# Fitting an antibody Fv to ribosomal protein bS16

How can a binder cover exposed hydrophobic side chains while also satisfying the charges and backbone groups between them? That is the problem at this site on bS16, a small ribosomal subunit protein from the Terrabacteria group. Strands present aliphatic and aromatic residues, a loop sets prolines beside a glutamate, and a helix offers serine, leucine and lysine.

Target sequence: MAVKIRLKRMGAKKKPFYRIVVADSRSPRDGRFIETIGTYNPVAEPAEIKIDEELALKWLQNGAKPSDTRSLLSKQGLLEKFHNLKYGK

Starting Fv: VH: QVQLVQSGAEVKKPGASVKVSCKASGYTSDFTKMNWMRQAPGQGLEWMGWILPDLGVTTYADKFQGRVTFTLDTSISTAYMELSRLRSDDTAVYYCAREIPDKFTGALAKWGQGTLVTVSS VL: DVVMTQSPLSLPVTLGQPASISCRSSQSLLHSDGNNYLHWYLQKPGQSPQLLIYLASNRGWGVPDRFSGSGSGTDFTLKISRVEAEDVGVYYCMQTLQAPRTFGQGTKLEIK

All structures and binding effects described here come from a computational model, and none from a laboratory experiment. Numbering is sequential along each chain. Binder residues are marked VH or VL, and unmarked residues belong to the target. Each mutant is built on the current lead, which at first is the starting Fv.

## Around the target loop from P42 to P46

What happens with VL H31→F/VL Y37→M, at two positions that both rest against the target's P46? The pair is predicted to be tolerated, ranking about the same, and the current lead stays. Both new side chains still lie against P46, while VH F31 trades Y40 and S71 for Y18. A proline ring offers mostly nonpolar surface, which may explain why different partners can cover it.

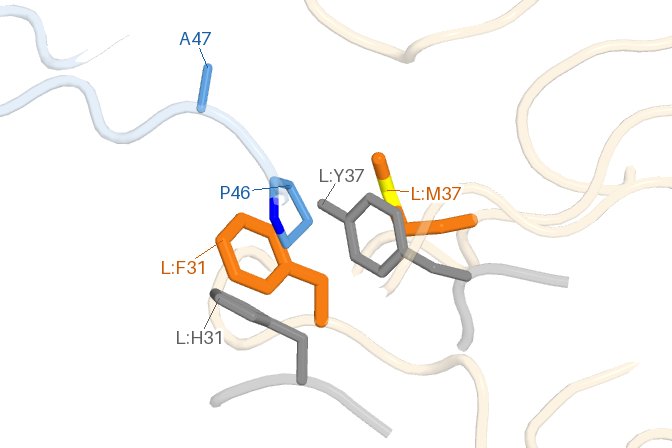
VL H31→F/VL Y37→M beside target P46 and A47, with old side chains in gray, new ones in orange and target residues in blue. The close-ups each come from a single predicted structure, whose polar contacts are dashed; a bond that most other predictions lack is treated as absent in the text.

VH K33 donates a hydrogen bond to the backbone of P42, and VH L52 only grazes Y40 and P42. How does VH K33→R/VH L52→A fare? It ranks far lower, and the model cannot place it reliably on the target. Arginine keeps the charge but changes its shape, while alanine removes nonpolar bulk. Either change could be responsible.

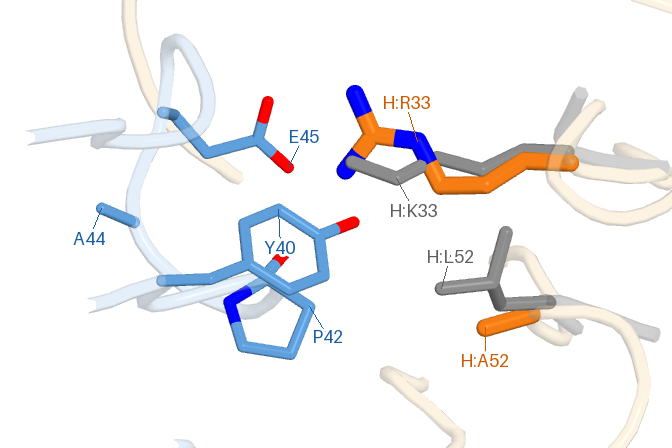
VH K33→R/VH L52→A laid onto the earlier design's pose, near target Y40, P42, A44 and E45.

What about VH W50→Y/VH L52→M, where the tryptophan covers V43 and hydrogen-bonds to E45, and the leucine skims Y40 and P42? This mutant is a much poorer predicted binder, with no dependable binding orientation. Although both substitutions look conservative, tyrosine may not reproduce the indole's breadth or donor position, and methionine is more flexible than leucine.

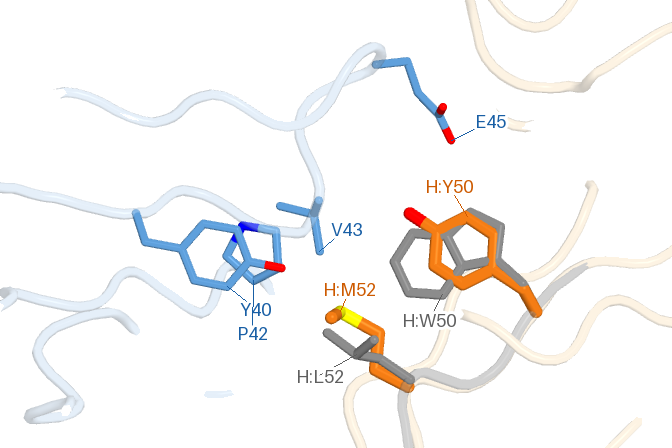
VH W50→Y/VH L52→M overlaid on the earlier pose, with target Y40, P42, V43 and E45.

VH K33→E/VL Y37→S replaces the lysine bonded to the P42 backbone and a ring that leans on P46. What follows? Predicted affinity decreases sharply, and no convincing complex forms. Glutamate cannot donate a hydrogen bond to a carbonyl and may be repelled by E45, while serine offers a proline little cover.

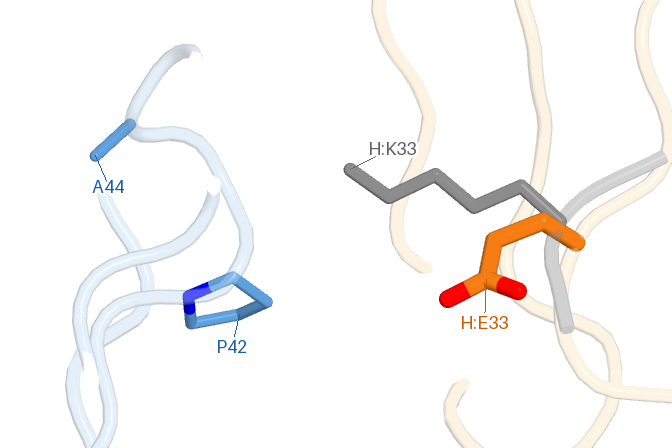
VH K33→E superimposed on the earlier pose, beside target P42 and A44.

How does the design respond to VH W50→I/VH D102→S, given that the tryptophan meets V43 and E45 and the aspartate hydrogen-bonds to S71? The pair is predicted to be severely damaging, leaving the Fv's placement uncertain. Both mutants lacking VH W50 fare badly, which hints that the indole matters, though each carries another substitution. The starting Fv remains the current lead.

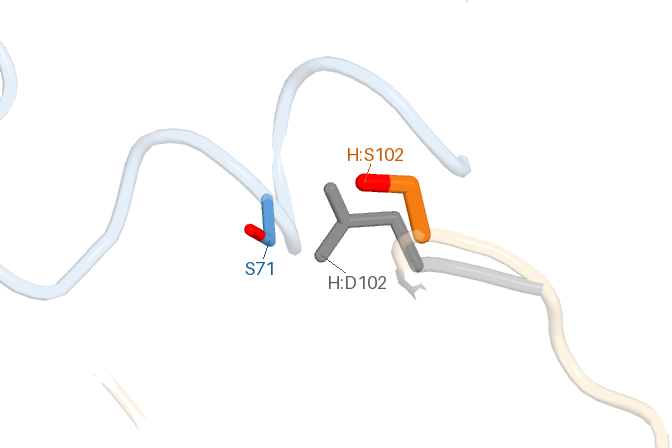
VH D102→S laid onto the earlier pose, next to target S71.

## CDR-H3 and the target helix

VH P101 has no lasting contact with the target, and VL A99 just brushes E45. What does VH P101→S/VL A99→N do? It ranks far higher and becomes the current lead, so both substitutions carry forward. VH S101 makes a backbone hydrogen bond with K75, VL N99 finds no consistent partner, and VH F31 loses touch with S71. Removing proline's ring may free CDR-H3 to turn its backbone toward the helix, although a contribution from the asparagine cannot be excluded.

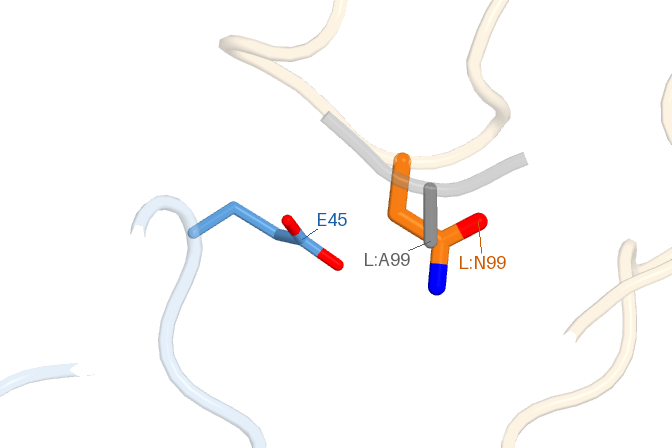
VL A99→N and target E45.

In the current lead, VH L55 lies against L7 and Y18, and VH F104 against A47, I49 and K75. Where does VH L55→Q/VH F104→D rank? Far lower, and without a trustworthy binding geometry. Both substitutions put polar groups on largely nonpolar surface, where they would probably shed water for little return.

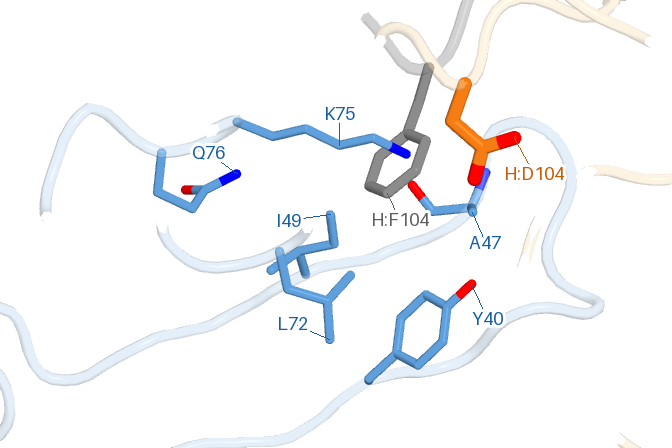
VH F104→D among target Y40, A47, I49, L72, K75 and Q76.

What if the pairing is VH K33→R/VH F104→D, altering the donor to P42 and the ring over A47, I49 and K75? Predicted affinity decreases, though a complex is still modelled. VH R33 forms a salt bridge with E45 in place of the bond to P42, and VH D104 touches A47 and pairs with K75. VH F31 and VL N99 gain hydrogen bonds, but VH S101 loses its bond to K75 and VH L52 leaves Y40. The exposed salt bridges apparently do not repay the lost packing and backbone bonds.

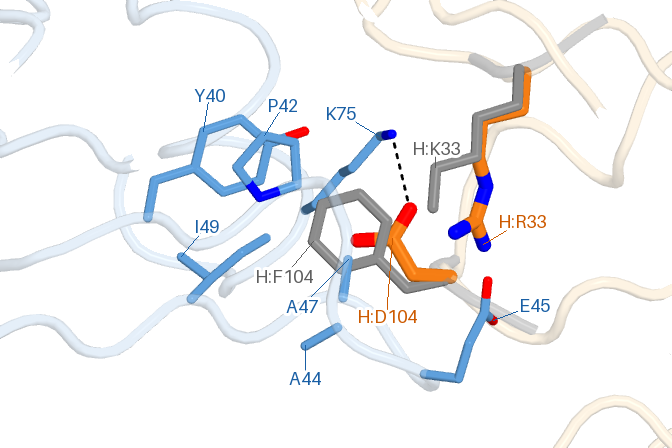
VH K33→R/VH F104→D, with target residues including P42, E45, A47, I49 and K75.

VH F104→I/VL L97→N changes that same ring, along with a leucine at the fringe of E45 and P46. What is the result? The modelled interface improves, and this mutant takes over as the current lead. VH I104 retains A47, I49 and K75, and VL N97 stays peripheral. Elsewhere, VH D30 gains a backbone hydrogen bond with S71 and VL R101 settles against E45, while VH W50 gives up its bond to E45. A branched aliphatic group seems sufficient for this patch and an amide may suit the exposed rim, but their effects cannot be separated.

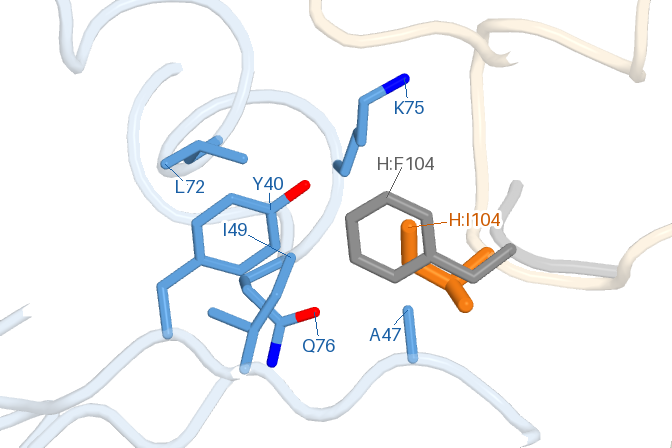
VH F104→I surrounded by target Y40, A47, I49, L72, K75 and Q76.

VH D30 now has backbone hydrogen bonds with S71 and K75, while VH D102 scarcely reaches K75. How does VH D30→F/VH D102→N compare? It is a far poorer predicted binder. VH F30 keeps the bond with S71 but not with K75, and VH N102 remains marginal. These modest contact changes hardly explain so large a drop, but removing negative charge near K75 may contribute.

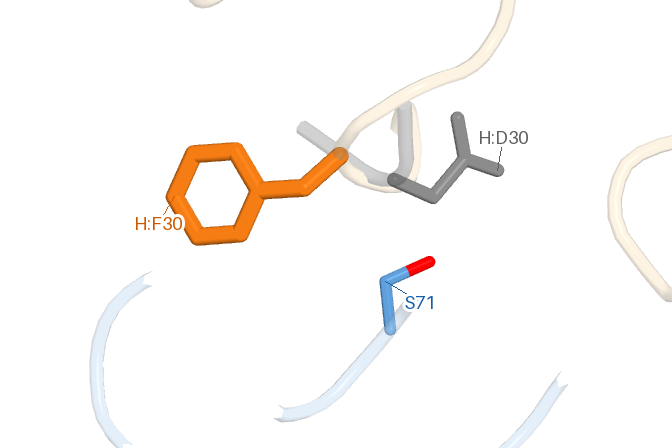
VH D30→F next to target S71.

## The flanks at CDR-L3 and CDR-H2

What comes of VL H31→T/VL N99→H, when the histidine sits against P46 and the asparagine now meets E45? The mutant ranks lower. Each new side chain keeps its predecessor's partner, but VH D30 loses its backbone bond with S71. The local contacts offer no clear explanation, though the Fv may sit a little differently.

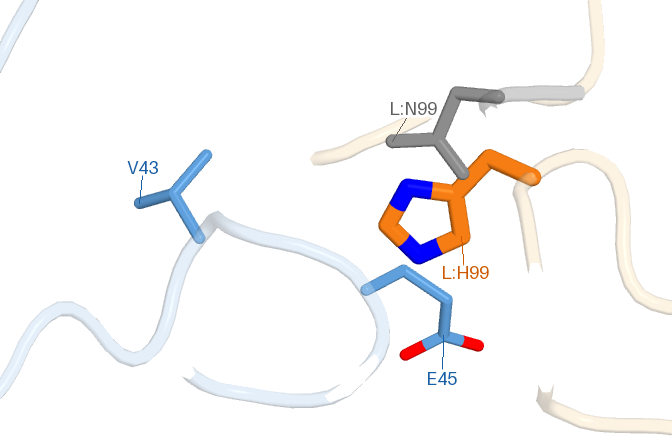
VL N99→H near target V43 and E45.

VH L55 rests on Y18, and VH S101 holds its backbone bond with K75. What is the effect of VH L55→V/VH S101→D? The modelled interface deteriorates badly. VH V55 meets R9 and P16 instead of Y18, and VH D101 releases K75 and only skims S71. Despite some gains, including a hydrogen bond from VH D54 to Y18, VH D30 loses its backbone bonds and VH F31 leaves L72. The shorter valine, the added charge or both may draw the binder away from the helix.

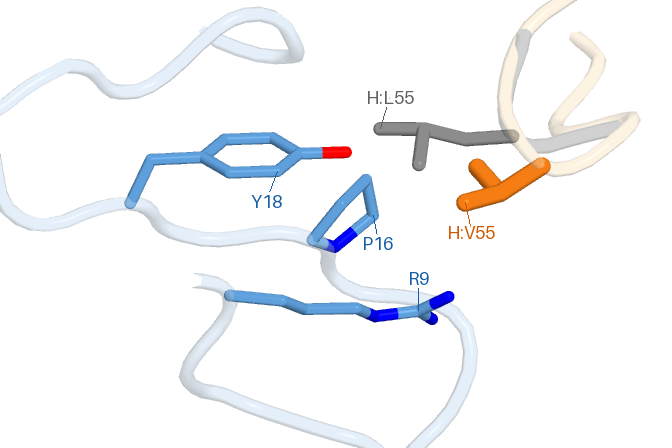
VH L55→V with target R9, P16 and Y18, the old binder laid onto the new pose.

And VH K33→I/VL N99→K, which replaces the donor to the P42 backbone and the amide beside E45? Predicted affinity decreases steeply, and the model settles on no reliable arrangement. Isoleucine's side chain cannot hydrogen-bond, and a lysine near E45 either fails to compensate or adds trouble of its own, perhaps by crowding VL R101, which already pairs with that glutamate.

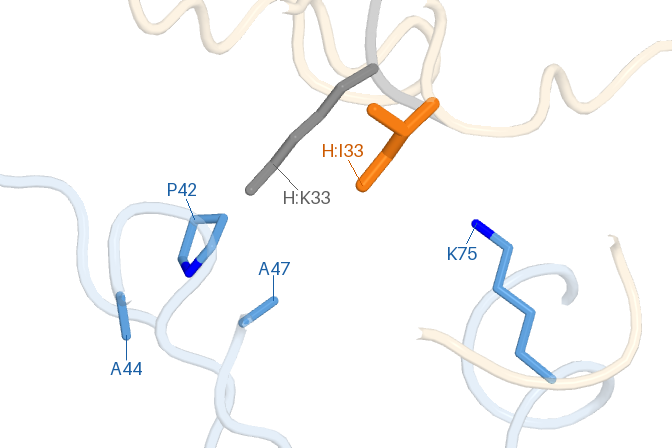
VH K33→I with target P42, A44, A47 and K75.

VL N97 makes only glancing contact with E45 and P46, as VL Q98 does with E45. How does VL N97→R/VL Q98→R turn out? It is predicted to be damaging. VL R97 hydrogen-bonds to the E45 backbone, VL R98 stays at the margin, and VH L55 gains Y40, but VL N99 loses its contact with E45. Neither arginine forms a salt bridge, so the extra charge seems to go unrewarded.

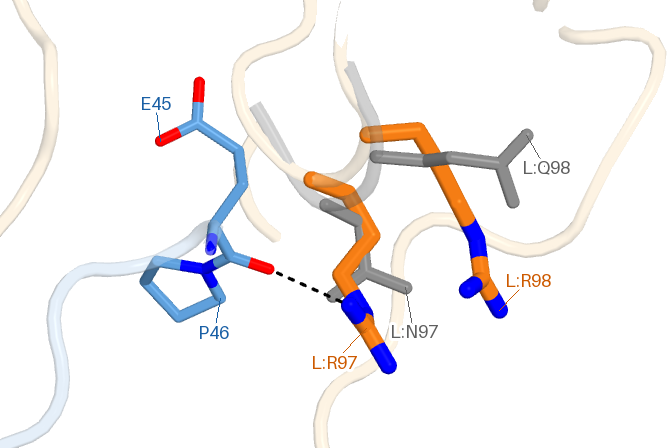
VL N97→R/VL Q98→R beside target E45 and P46.

## The patch around L7 and Y40

What does VH F31→Y/VH S101→P bring, given that the phenylalanine nestles among L7, Y40, D68 and L72 and the serine has its backbone bond with K75? The mutant is a poorer predicted binder, and its pose shifts. VH Y31 contacts L7, Y18 and D68 and hydrogen-bonds to R29 and D68, while VH D54 pairs with R9. However, VH P101 has no stable contact, and VH D30 loses its bonds to the helix. The hydroxyl may pull the ring toward polar partners, or the restored proline may constrain CDR-H3.

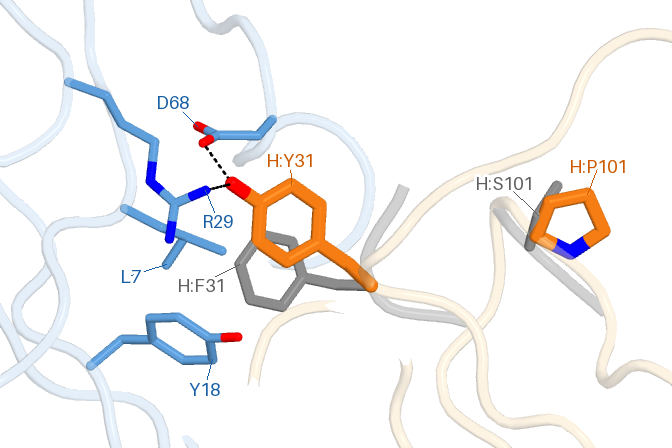
VH F31→Y/VH S101→P with target L7, Y18, R29 and D68, the old binder overlaid on the new pose.

VH K33 bonds to the P42 backbone, whereas VH K103 hardly meets K75. Where does VH K33→R/VH K103→W land? It ranks much lower, and the current lead stands. VH R33 keeps the P42 bond, and in a shifted pose VH W103 spreads over L7, Y40, D68, T69 and L72, with a backbone hydrogen bond to Y40. VH F31 moves from Y40 toward Y18 and R29, and VH D30 loses its helix bonds. The tryptophan appears to compete for a patch that VH F31 already fills.

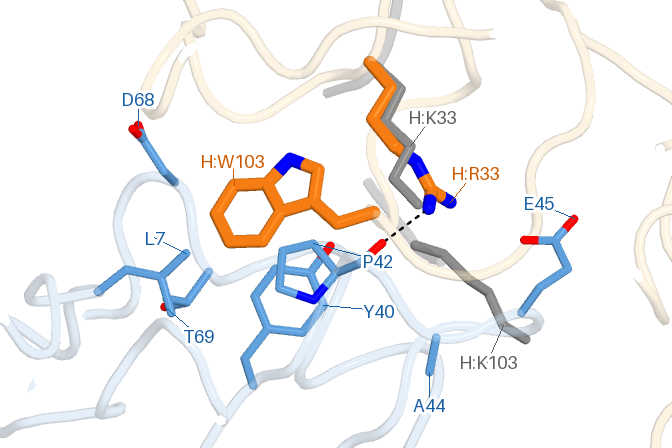
VH K33→R/VH K103→W near target L7, Y40, P42, D68 and T69, the old binder superimposed on the new pose.

## The whole interface

The best design carries VH P101→S/VH F104→I/VL L97→N/VL A99→N. It ranks far higher than the starting Fv, and its interface is predicted with moderate confidence.

Final Fv: VH: QVQLVQSGAEVKKPGASVKVSCKASGYTSDFTKMNWMRQAPGQGLEWMGWILPDLGVTTYADKFQGRVTFTLDTSISTAYMELSRLRSDDTAVYYCAREISDKITGALAKWGQGTLVTVSS VL: DVVMTQSPLSLPVTLGQPASISCRSSQSLLHSDGNNYLHWYLQKPGQSPQLLIYLASNRGWGVPDRFSGSGSGTDFTLKISRVEAEDVGVYYCMQTNQNPRTFGQGTKLEIK

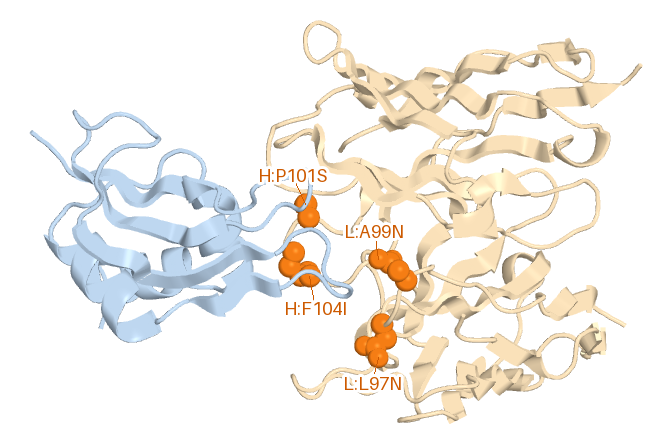
The final complex, with the target in pale blue, the binder in pale orange and side chains that differ from the start as orange spheres.

Because substitutions come in pairs, preferences at single positions remain inferences. The predictions favor nonpolar cover from VH: phenylalanine at VH 31 over L7, Y40 and L72, tryptophan at VH 50 over P42 and V43, and a hydrophobic residue such as isoleucine at VH 104 against A47, I49 and K75. Aliphatic side chains at VH 52, VH 55 and VH 57 cover Y40, Y18 and P16, respectively.

Around this core, they favor lysine at VH 33 for the P42 backbone, with aspartate at VH 30 and serine at VH 101 making backbone bonds with the helix. VL R101 pairs with E45, with VL N99 alongside, while VL 31 and VL 37 accept more than one kind of sizeable side chain against P46.

The predictions disfavor polar groups on the hydrophobic patches, replacement of VH K33 or VH W50, more positive charge in CDR-L3, and bulk that displaces VH F31. New contacts gained at the expense of the backbone bonds with S71 and K75 repeatedly come with lower predicted affinity.